Antibody variants against a DUF5071 domain-containing protein

The target was a DUF5071 domain-containing protein from Hyphomicrobiales: MIDVKGLIPRDKHDLDAVTTIQEAGYPAIAPILDELMEWTADGNWPVAHPLARFLSTLGRPIIEPVLRVLRGDDPTFKYFCLVTIVSALPVDVLKALESDLRRLAVNPSRWDKAEGVHEEAEAALLRLRS

The starting antibody Fv, with each chain numbered sequentially, was: VH: QVQLQESGPGLVKPSETLSLTCTVSGFDVFLFRLHWVRQAPGKGLEWLGVIRFSHRTKYNTPFTSRLTISVDTSKNQFSLKLSSVTAADTAVYYCARKFESAFDHWGQGTLVTVSS VL: EIVLTQSPDFQSVTPKEKVTITCRASQSDSTLLHWYQQKPDQSPKLLIKHASTLESGIPSRFSGSGSGTDFTLTINSLEAEDAATYYCQQSDDLPLTFGQGTKLEIK

Computed backbone of the complex, before any changes:
């Protein structure tokens, strides 16, 4: 039985962990999915973008982790989630986010607005109309 | 480590186009919002505009007709073009990135003088 | 457009003194107000973000406070290297704007 907790990146530079996570794949990494999401929160982290790219391929299993970010109180995390994960989602998966994307686009908090969250949500909604 | 560096001609003739390039390293230019700010000699800081992820731009109102900001992600560069310059456009020009709503990294700045 | 008005424009100060610089916004602002230090012939350097959060690597003698329309930068025990111009900047609304600057000189 593989202990998948050992796959969680040890720090922001742990690119070997990202490679191992990609090789293990889904559903093997399902128990640590929320921890992996947290490692995508900051575009300054070397692990963030490659990990987000992998998470964007998971299909429906990524919906609830993404919704927890979009409904949370961290504008910077919302911004990077929108530009790295949400931007790469297939349209059928993206549709599950539509009501939350509309809320962020139409009624952003001042903090979300300052981070550009509303504009990235709007860009995602445009993909649903095409 | 994050670095930004402005480059371009230091002297531009009136009515011509001022053109600058900001070269960045230590971060993925595609993921961050990138800004131009200028400072006339002995004066304060003036925000010019921003470019974002989908290459969308926003410009400060006085510059909307003259300013173009663009990005080349393959070269980790973004650029500024300001057309029809006058002596009032003489300034130090900075590129900067925005993170957590603040300008956390700035280039060194480059002086552009508009003179005959 | 949100106009930021700093006070004072200029102050001549003695080392080890406490220095207070104020920034007043023309409209009620969230805590998306930031402070920068600019030394002669250098680019601005972020000191304080979100009104009161000290940027990594900035000495603890710097602090920020305020909300709404009134914000303050404090240098608790001035050092000679703190001679610079200080700017506040708001990110609440476009266009992004800066205060006019406060120049500190050492006596």
């Amino acid at each position: 039985m593989i202990d998948v907790k050992g796959l969680i990146p040890r720090d922001k530079h742990d690119l070997d962990a990202v490679t191992t996570i990609q090789e293990a794949g889904y559903p093997a990494i399902a128990p640590i999915l929320d921890e992996l999401m947290e490692w995508t929160a900051d575009g300054n982290w070397p692990v963030a973008h490659p990990l987000a790219r992998f998470l964007s391929t998971l299909g429906r299993p990524i919906i609830e982790p993404v919704l927890r970010v979009l409904r949370g109180d961290d504008p910077t995390f919302k911004y990077f989630c929108l530009v790295t994960i949400v931007s790469a989602l297939p349209v059928d998966v993206l549709k599950a986010l539509e009501s939350d994307l509309r809320r962020l686009a139409v009624n952003p908090s001042r903090w979300d607005k300052a981070e550009g969250v509303h504009e990235e949500a709007e860009a995602a909604l445009l993909r649903l109309r095409s | 480590q994050v670095q930004l560096q402005e480059s371009g001609p230091g002297l531009v003739k009136p009515s011509e186009t001022l053109s600058l390039t900001c070269t960045v390293s230590g971060f993925d230019v595609f993921l961050f919002r990138l800004h131009w700010v200028r400072q006339a000699p002995g004066k304060g800081l003036e925000w010019l505009g921003v470019i974002r992820f989908s290459h969308r731009t926003k410009y400060n109102t006085p510059f909307t007709s003259r300013l173009t900001i663009s990005v080349d992600t393959s070269k980790n560069q973004f650029s500024l073009k300001l057309s029809s310059v006058t002596a009032a456009d003489t300034a130090v020009y900075y590129c900067a990135r925005k993170f957590e709503s603040a300008f956390d990294h700035w280039g060194q700045g480059t002086l552009v003088t508009v003179s005959s | 457009e949100i106009v930021l008005t700093q006070s004072p424009d200029f102050q001549s100060v003695t080392p080890k003194e406490k220095v207070t610089i104020t920034c007043r916004a023309s409209q009620s602002d969230s805590t998306l107000l930031h402070w920068y230090q600019q030394k002669p012939d250098q680019s601005p350097k972020l000191l304080i973000k979100h009104a009161s959060t000290l940027e990594s690597g900035i000495p603890s003698r710097f602090s920020g406070s305020g909300s709404g329309t009134d914000f303050t930068l404090t240098i608790n025990s001035l050092e000679a290297e703190d001679a610079a111009t200080y700017y506040c900047q708001q990110s609440d609304d476009l266009p992004l704007t800066f205060g006019q600057g406060t120049k500190l000189e050492i006596k």

All structures and binding effects described here were predicted by computation, and none was measured in a laboratory.

The first variant combined heavy F32M with light H50W, and its predicted binding was much weaker than that of the start. Heavy Phe32 had rested against target Gly43, Asn44 and Phe80, and light His50 against target Trp111. The variant could not be placed reliably on the target. A flexible methionine may have been a poor substitute for the flat ring, or the tryptophan too bulky, but the two effects could not be separated.

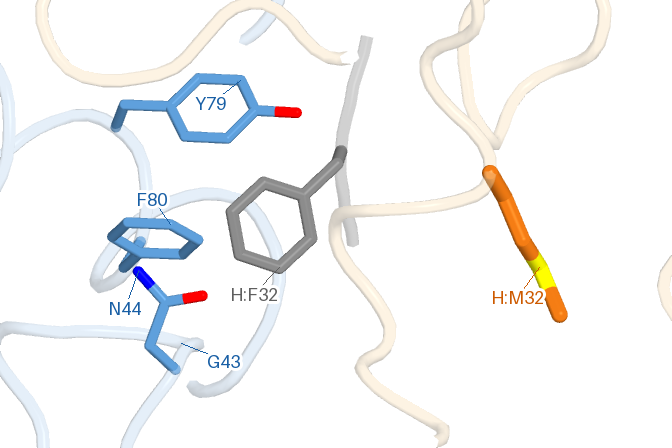
Heavy F32M is overlaid on the earlier pose, with the old side chain in gray, the new one in orange, and target Gly43, Asn44, Tyr79 and Phe80 in blue. These views use one predicted model apiece and draw its polar contacts as dashes; the discussion ignores those that don't recur across predictions.

Heavy F32Y with heavy E100N, again made on the start, was predicted to bind far more weakly. No dependable binding mode emerged. Tyrosine kept the ring but added a hydroxyl that may have lacked room near target Gly43, Asn44 and Phe80, while asparagine shortened and neutralized a side chain that had leaned on target Thr76. Either could have been responsible.

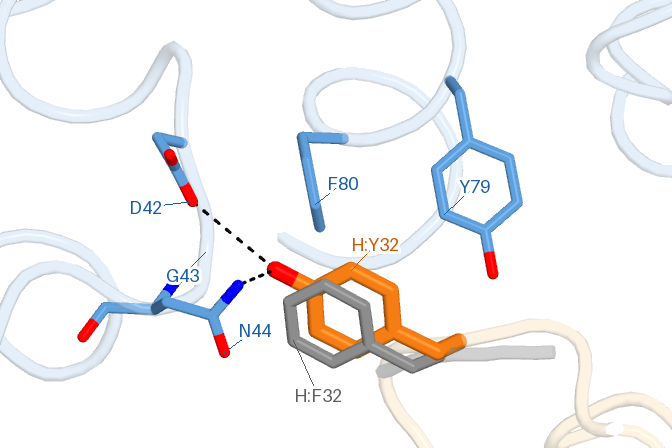
Heavy F32Y is shown beside target Asp42, Gly43, Asn44, Tyr79 and Phe80.

The single swap heavy R97K made predicted binding much weaker. Lysine kept both the positive charge and the hydrogen bond to target Asn44, but elsewhere heavy Arg33 lost its hydrogen bond to the backbone of target Ala114. That seemed a small change for so large a drop. Arginine's broad guanidinium group may also have helped hold the heavy loops in shape.

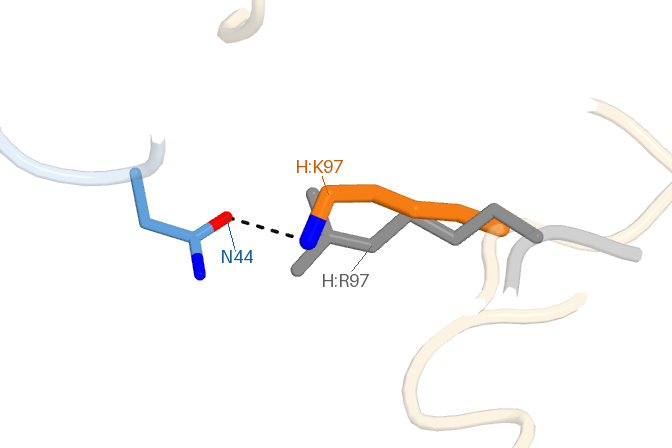
Heavy R97K is shown with target Asn44.

Pairing heavy R56K with heavy F99I also gave much weaker predicted binding, so the start remained the running best. Heavy Arg56 had lain against target Glu119, hydrogen-bonded to its backbone and formed a salt bridge with target Glu120. Heavy Phe99 had contacted target Asp42, Thr76 and Phe80, a surface that the smaller, branched isoleucine might not have covered. With two swaps and no trustworthy model of the complex, the cause stayed open.

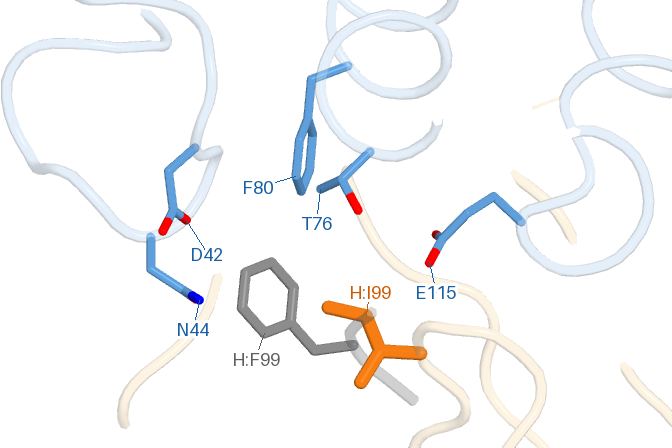
Heavy F99I appears among target Asp42, Asn44, Thr76, Phe80 and Glu115.

A variant carrying heavy R33T and heavy S101A was predicted to bind more tightly and became the running best. Heavy Arg33 had formed a salt bridge with target Glu115 and hydrogen bonds to the backbone of target Ala114 and Glu115, whereas threonine only grazed target Tyr79. Heavy Ala101 kept the backbone hydrogen bond that serine had made to target Glu115 and added packing against target Ala114. Heavy Phe99, meanwhile, lost its contact with target Thr76. The new nonpolar contact, or relief from burying a long charged side chain, may have outweighed these losses, though neither swap was tested alone.

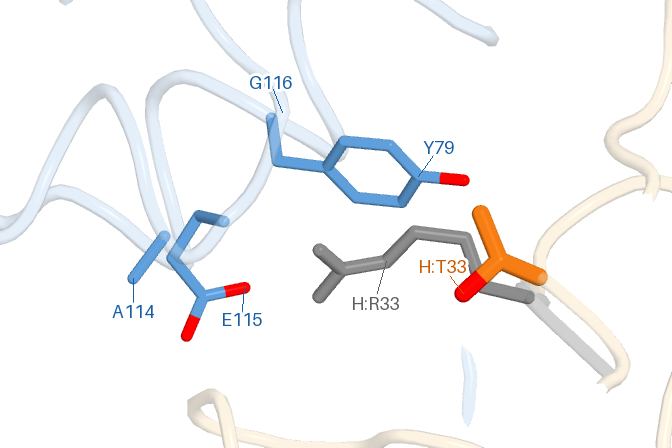
Heavy R33T is drawn with target Tyr79, Ala114, Glu115 and Gly116.

On that background, heavy R97Y and light D29L together weakened predicted binding greatly. Heavy Arg97 had hydrogen-bonded to target Asn44, while light Asp29 had only brushed target Arg110. The variant's position on the target was uncertain. Since even lysine had been a poor replacement for heavy Arg97, the rigid, uncharged tyrosine was the likelier cause.

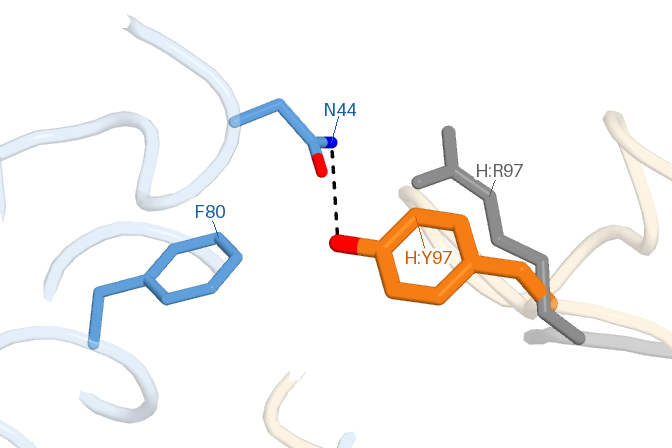
Heavy R97Y is shown near target Asn44 and Phe80.

With heavy R56K and light D29I, predicted binding was stronger, and both swaps were carried forward. In the running best, heavy Arg56 had made only glancing contact with target Glu119 and Ala123, whereas lysine formed a salt bridge with target Glu122. Light Ile29, like the aspartate before it, scarcely reached target Arg110. The new charge pair on this acidic helix was the most visible explanation, although the isoleucine may have contributed. The result also cast suspicion on heavy F99I in the earlier pairing with R56K, albeit on a different background.

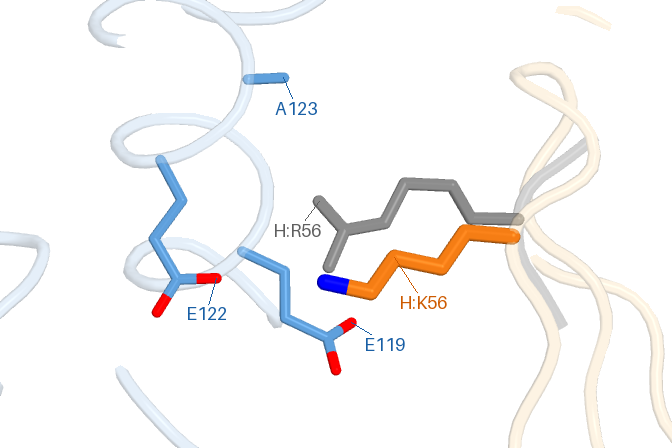
Heavy R56K appears alongside target Glu119, Glu122 and Ala123.

Next came heavy A101P with light S30Y, a variant predicted to bind more weakly than the running best. Proline packed against target Ala114 and Glu115, but the backbone hydrogen bond to Glu115 was gone, as might be expected of a residue without an amide hydrogen. Light Tyr30 kept serine's contact with target Arg110 and added one with target Trp111, while heavy Lys56 lost its salt bridge to target Glu122. The extra packing apparently did not make up for the lost polar interactions.

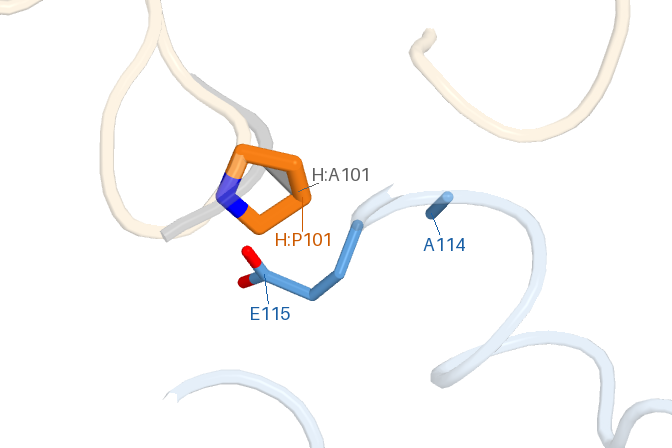
Heavy A101P is drawn with target Ala114 and Glu115.

Heavy D28N on its own left predicted binding essentially unchanged and was not kept. Aspartate and asparagine each hydrogen-bonded to target His49, which suggested that a short polar side chain mattered more here than a negative charge.

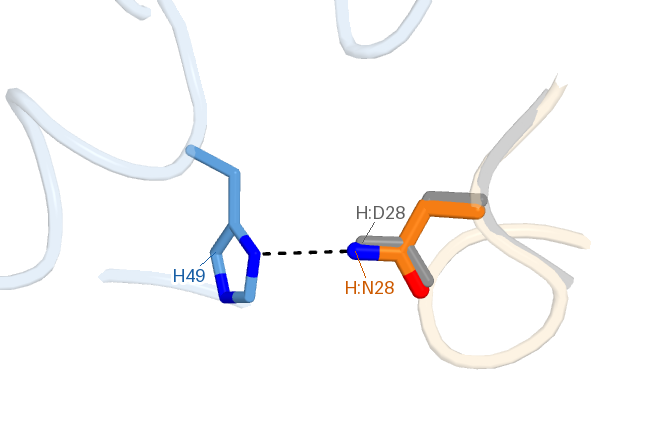
Heavy D28N is shown next to target His49.

After the single swap heavy L31N, predicted binding was much weaker. Heavy Leu31 had nestled among target Gly43, His49, Phe80 and Thr84, with its backbone hydrogen-bonded to target Tyr79. The variant gave no reliable bound structure. Asparagine is close to leucine in size, so the likely problem was burying a polar amide in a site suited to a hydrocarbon.

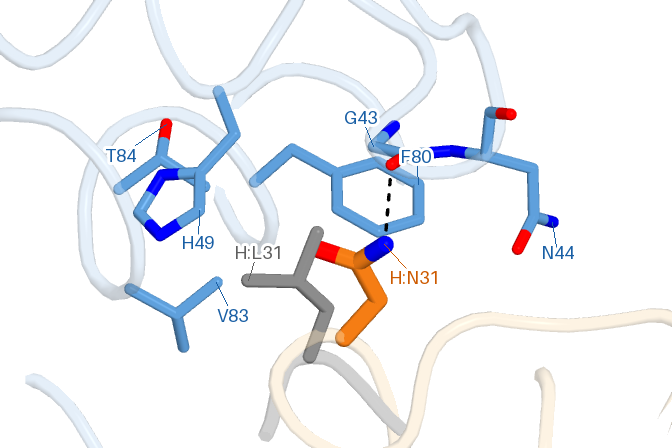
Heavy L31N appears among target Gly43, Asn44, His49, Phe80, Val83 and Thr84.

Heavy F30T, also made alone, strengthened predicted binding and joined the running best. The phenylalanine had made no consistent contact with the target, and threonine only skimmed target His49, so the contacts did not explain the gain. Removing a large, unengaged ring may have helped the loop present its neighbors, heavy Leu31 and Phe32.

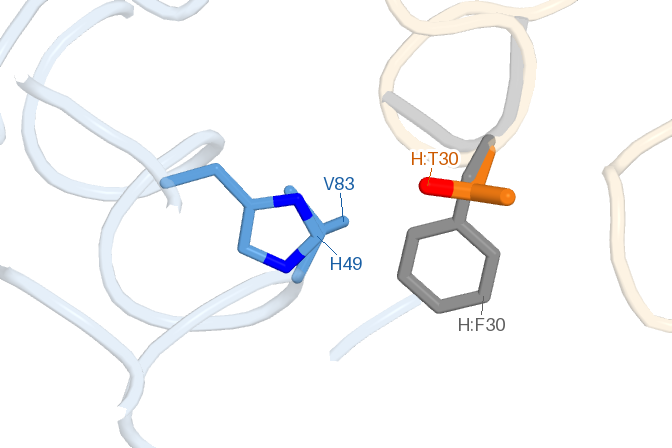
Heavy F30T is shown with target His49 and Val83.

The variant with heavy D28P and heavy K58F was predicted to bind far more weakly. Heavy Asp28 had hydrogen-bonded to target His49, and heavy Lys58 had formed a salt bridge with target Glu119. Neither nonpolar replacement kept a steady hold on the target. The antibody also shifted, losing the packing of heavy Leu31 on target Gly43, the packing of heavy Ala101 on target Ala114, and the salt bridge from heavy Arg52 to target Glu120. One or both of the replaced residues may have helped set its orientation.

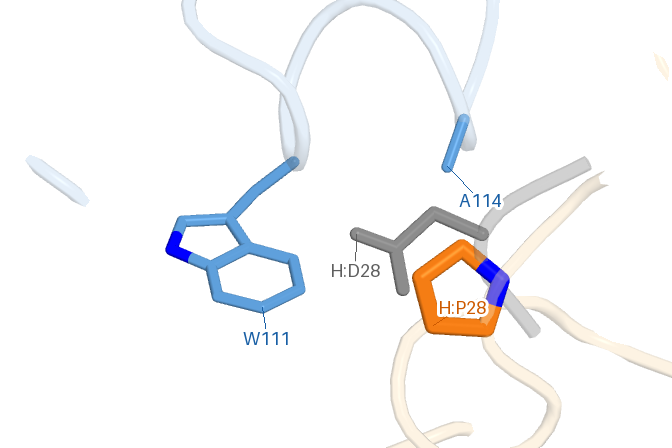
Heavy D28P is shown with the earlier antibody overlaid on the variant's pose, and with target Trp111 and Ala114 drawn.

Combining heavy D28P with heavy K98L likewise made predicted binding much weaker, this time without a credible placement on the target. Proline removed the side chain that had bonded to target His49, and leucine had no amino group to offer where heavy Lys98 had hydrogen-bonded to the backbone of target Ala114. The proline was common to both of these variants but was never tried alone, so its share of the loss was unknown.

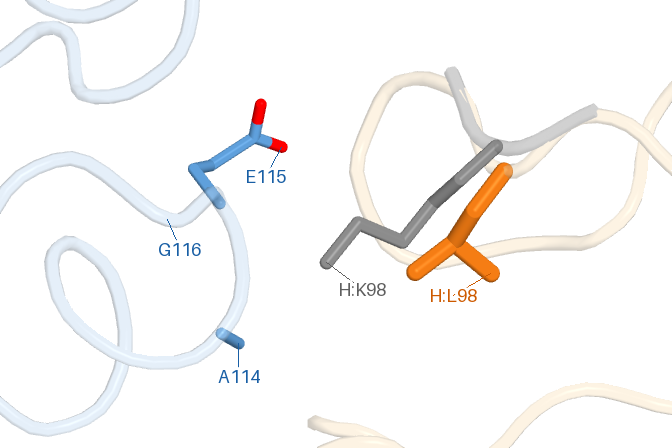
Heavy K98L is overlaid on the earlier pose, beside target Ala114, Glu115 and Gly116.

For heavy R97N with light S91E, predicted binding was far weaker than for the running best. Heavy Arg97 had reached target Asn44, light Ser91 had lightly touched target Ala114, and the new complex was too uncertain to interpret. Asparagine may have been too short to take over the arginine's role, in line with the other swaps there, though a larger, charged glutamate beside target Ala114 could also have hurt.

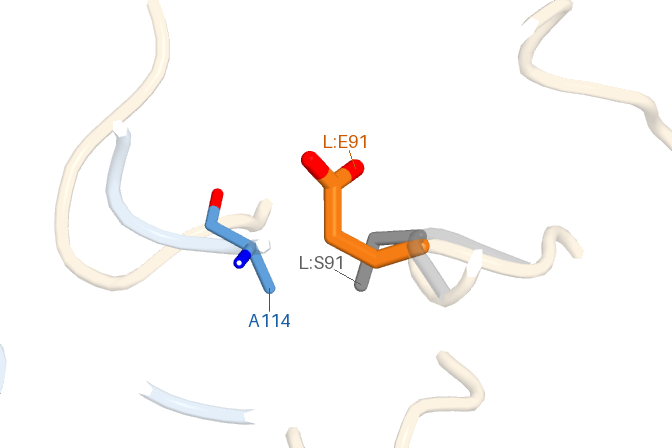
Light S91E is overlaid on the earlier pose, near target Ala114.

The best design overall carried heavy F30T, R33T, R56K and S101A together with light D29I. It had a confidently modelled interface and was predicted to bind far more tightly than the start.

Its sequence was: VH: QVQLQESGPGLVKPSETLSLTCTVSGFDVTLFTLHWVRQAPGKGLEWLGVIRFSHKTKYNTPFTSRLTISVDTSKNQFSLKLSSVTAADTAVYYCARKFEAAFDHWGQGTLVTVSS VL: EIVLTQSPDFQSVTPKEKVTITCRASQSISTLLHWYQQKPDQSPKLLIKHASTLESGIPSRFSGSGSGTDFTLTINSLEAEDAATYYCQQSDDLPLTFGQGTKLEIK

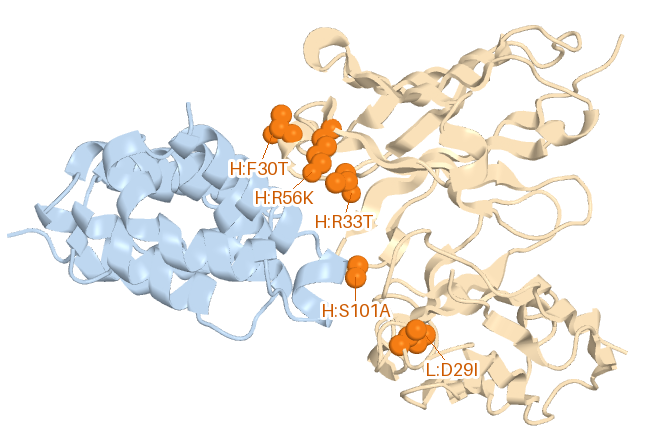
The whole final complex is shown with the target in pale blue, the antibody in pale orange, and side chains that differ from the start as orange spheres.

Taken together, the predictions favored a hydrophobic center around target Phe80, made of an aliphatic heavy Leu31 and the aromatic rings of heavy Phe32 and Phe99. Beside it they favored arginine in particular at heavy 97, facing target Asn44, and a short hydrogen-bonding residue, aspartate or asparagine, at heavy 28, facing target His49. At target Ala114 and Glu115, the preferred arrangement used heavy Lys98 and a small heavy Ala101 with its backbone free to hydrogen-bond. Threonine was favored over phenylalanine at heavy 30 and, in combination with that alanine, over arginine at heavy 33.

Around this center, the models favored complementary charges. Heavy Arg52, Lys56 and Lys58 met target Glu120, Glu122 and Glu119, respectively, while light Asp92 and Asp93 met target Arg110 and Lys113, and light Leu32 covered target Trp111. Several of these contacts were never varied. The clearest things to avoid were replacing heavy Arg97, even with lysine, and making heavy Leu31 polar. On the less direct evidence of paired swaps, the predictions also disfavored proline at heavy 28 or 101, changes to heavy Phe32 or Phe99, and hydrophobic replacements for heavy Lys58 or Lys98.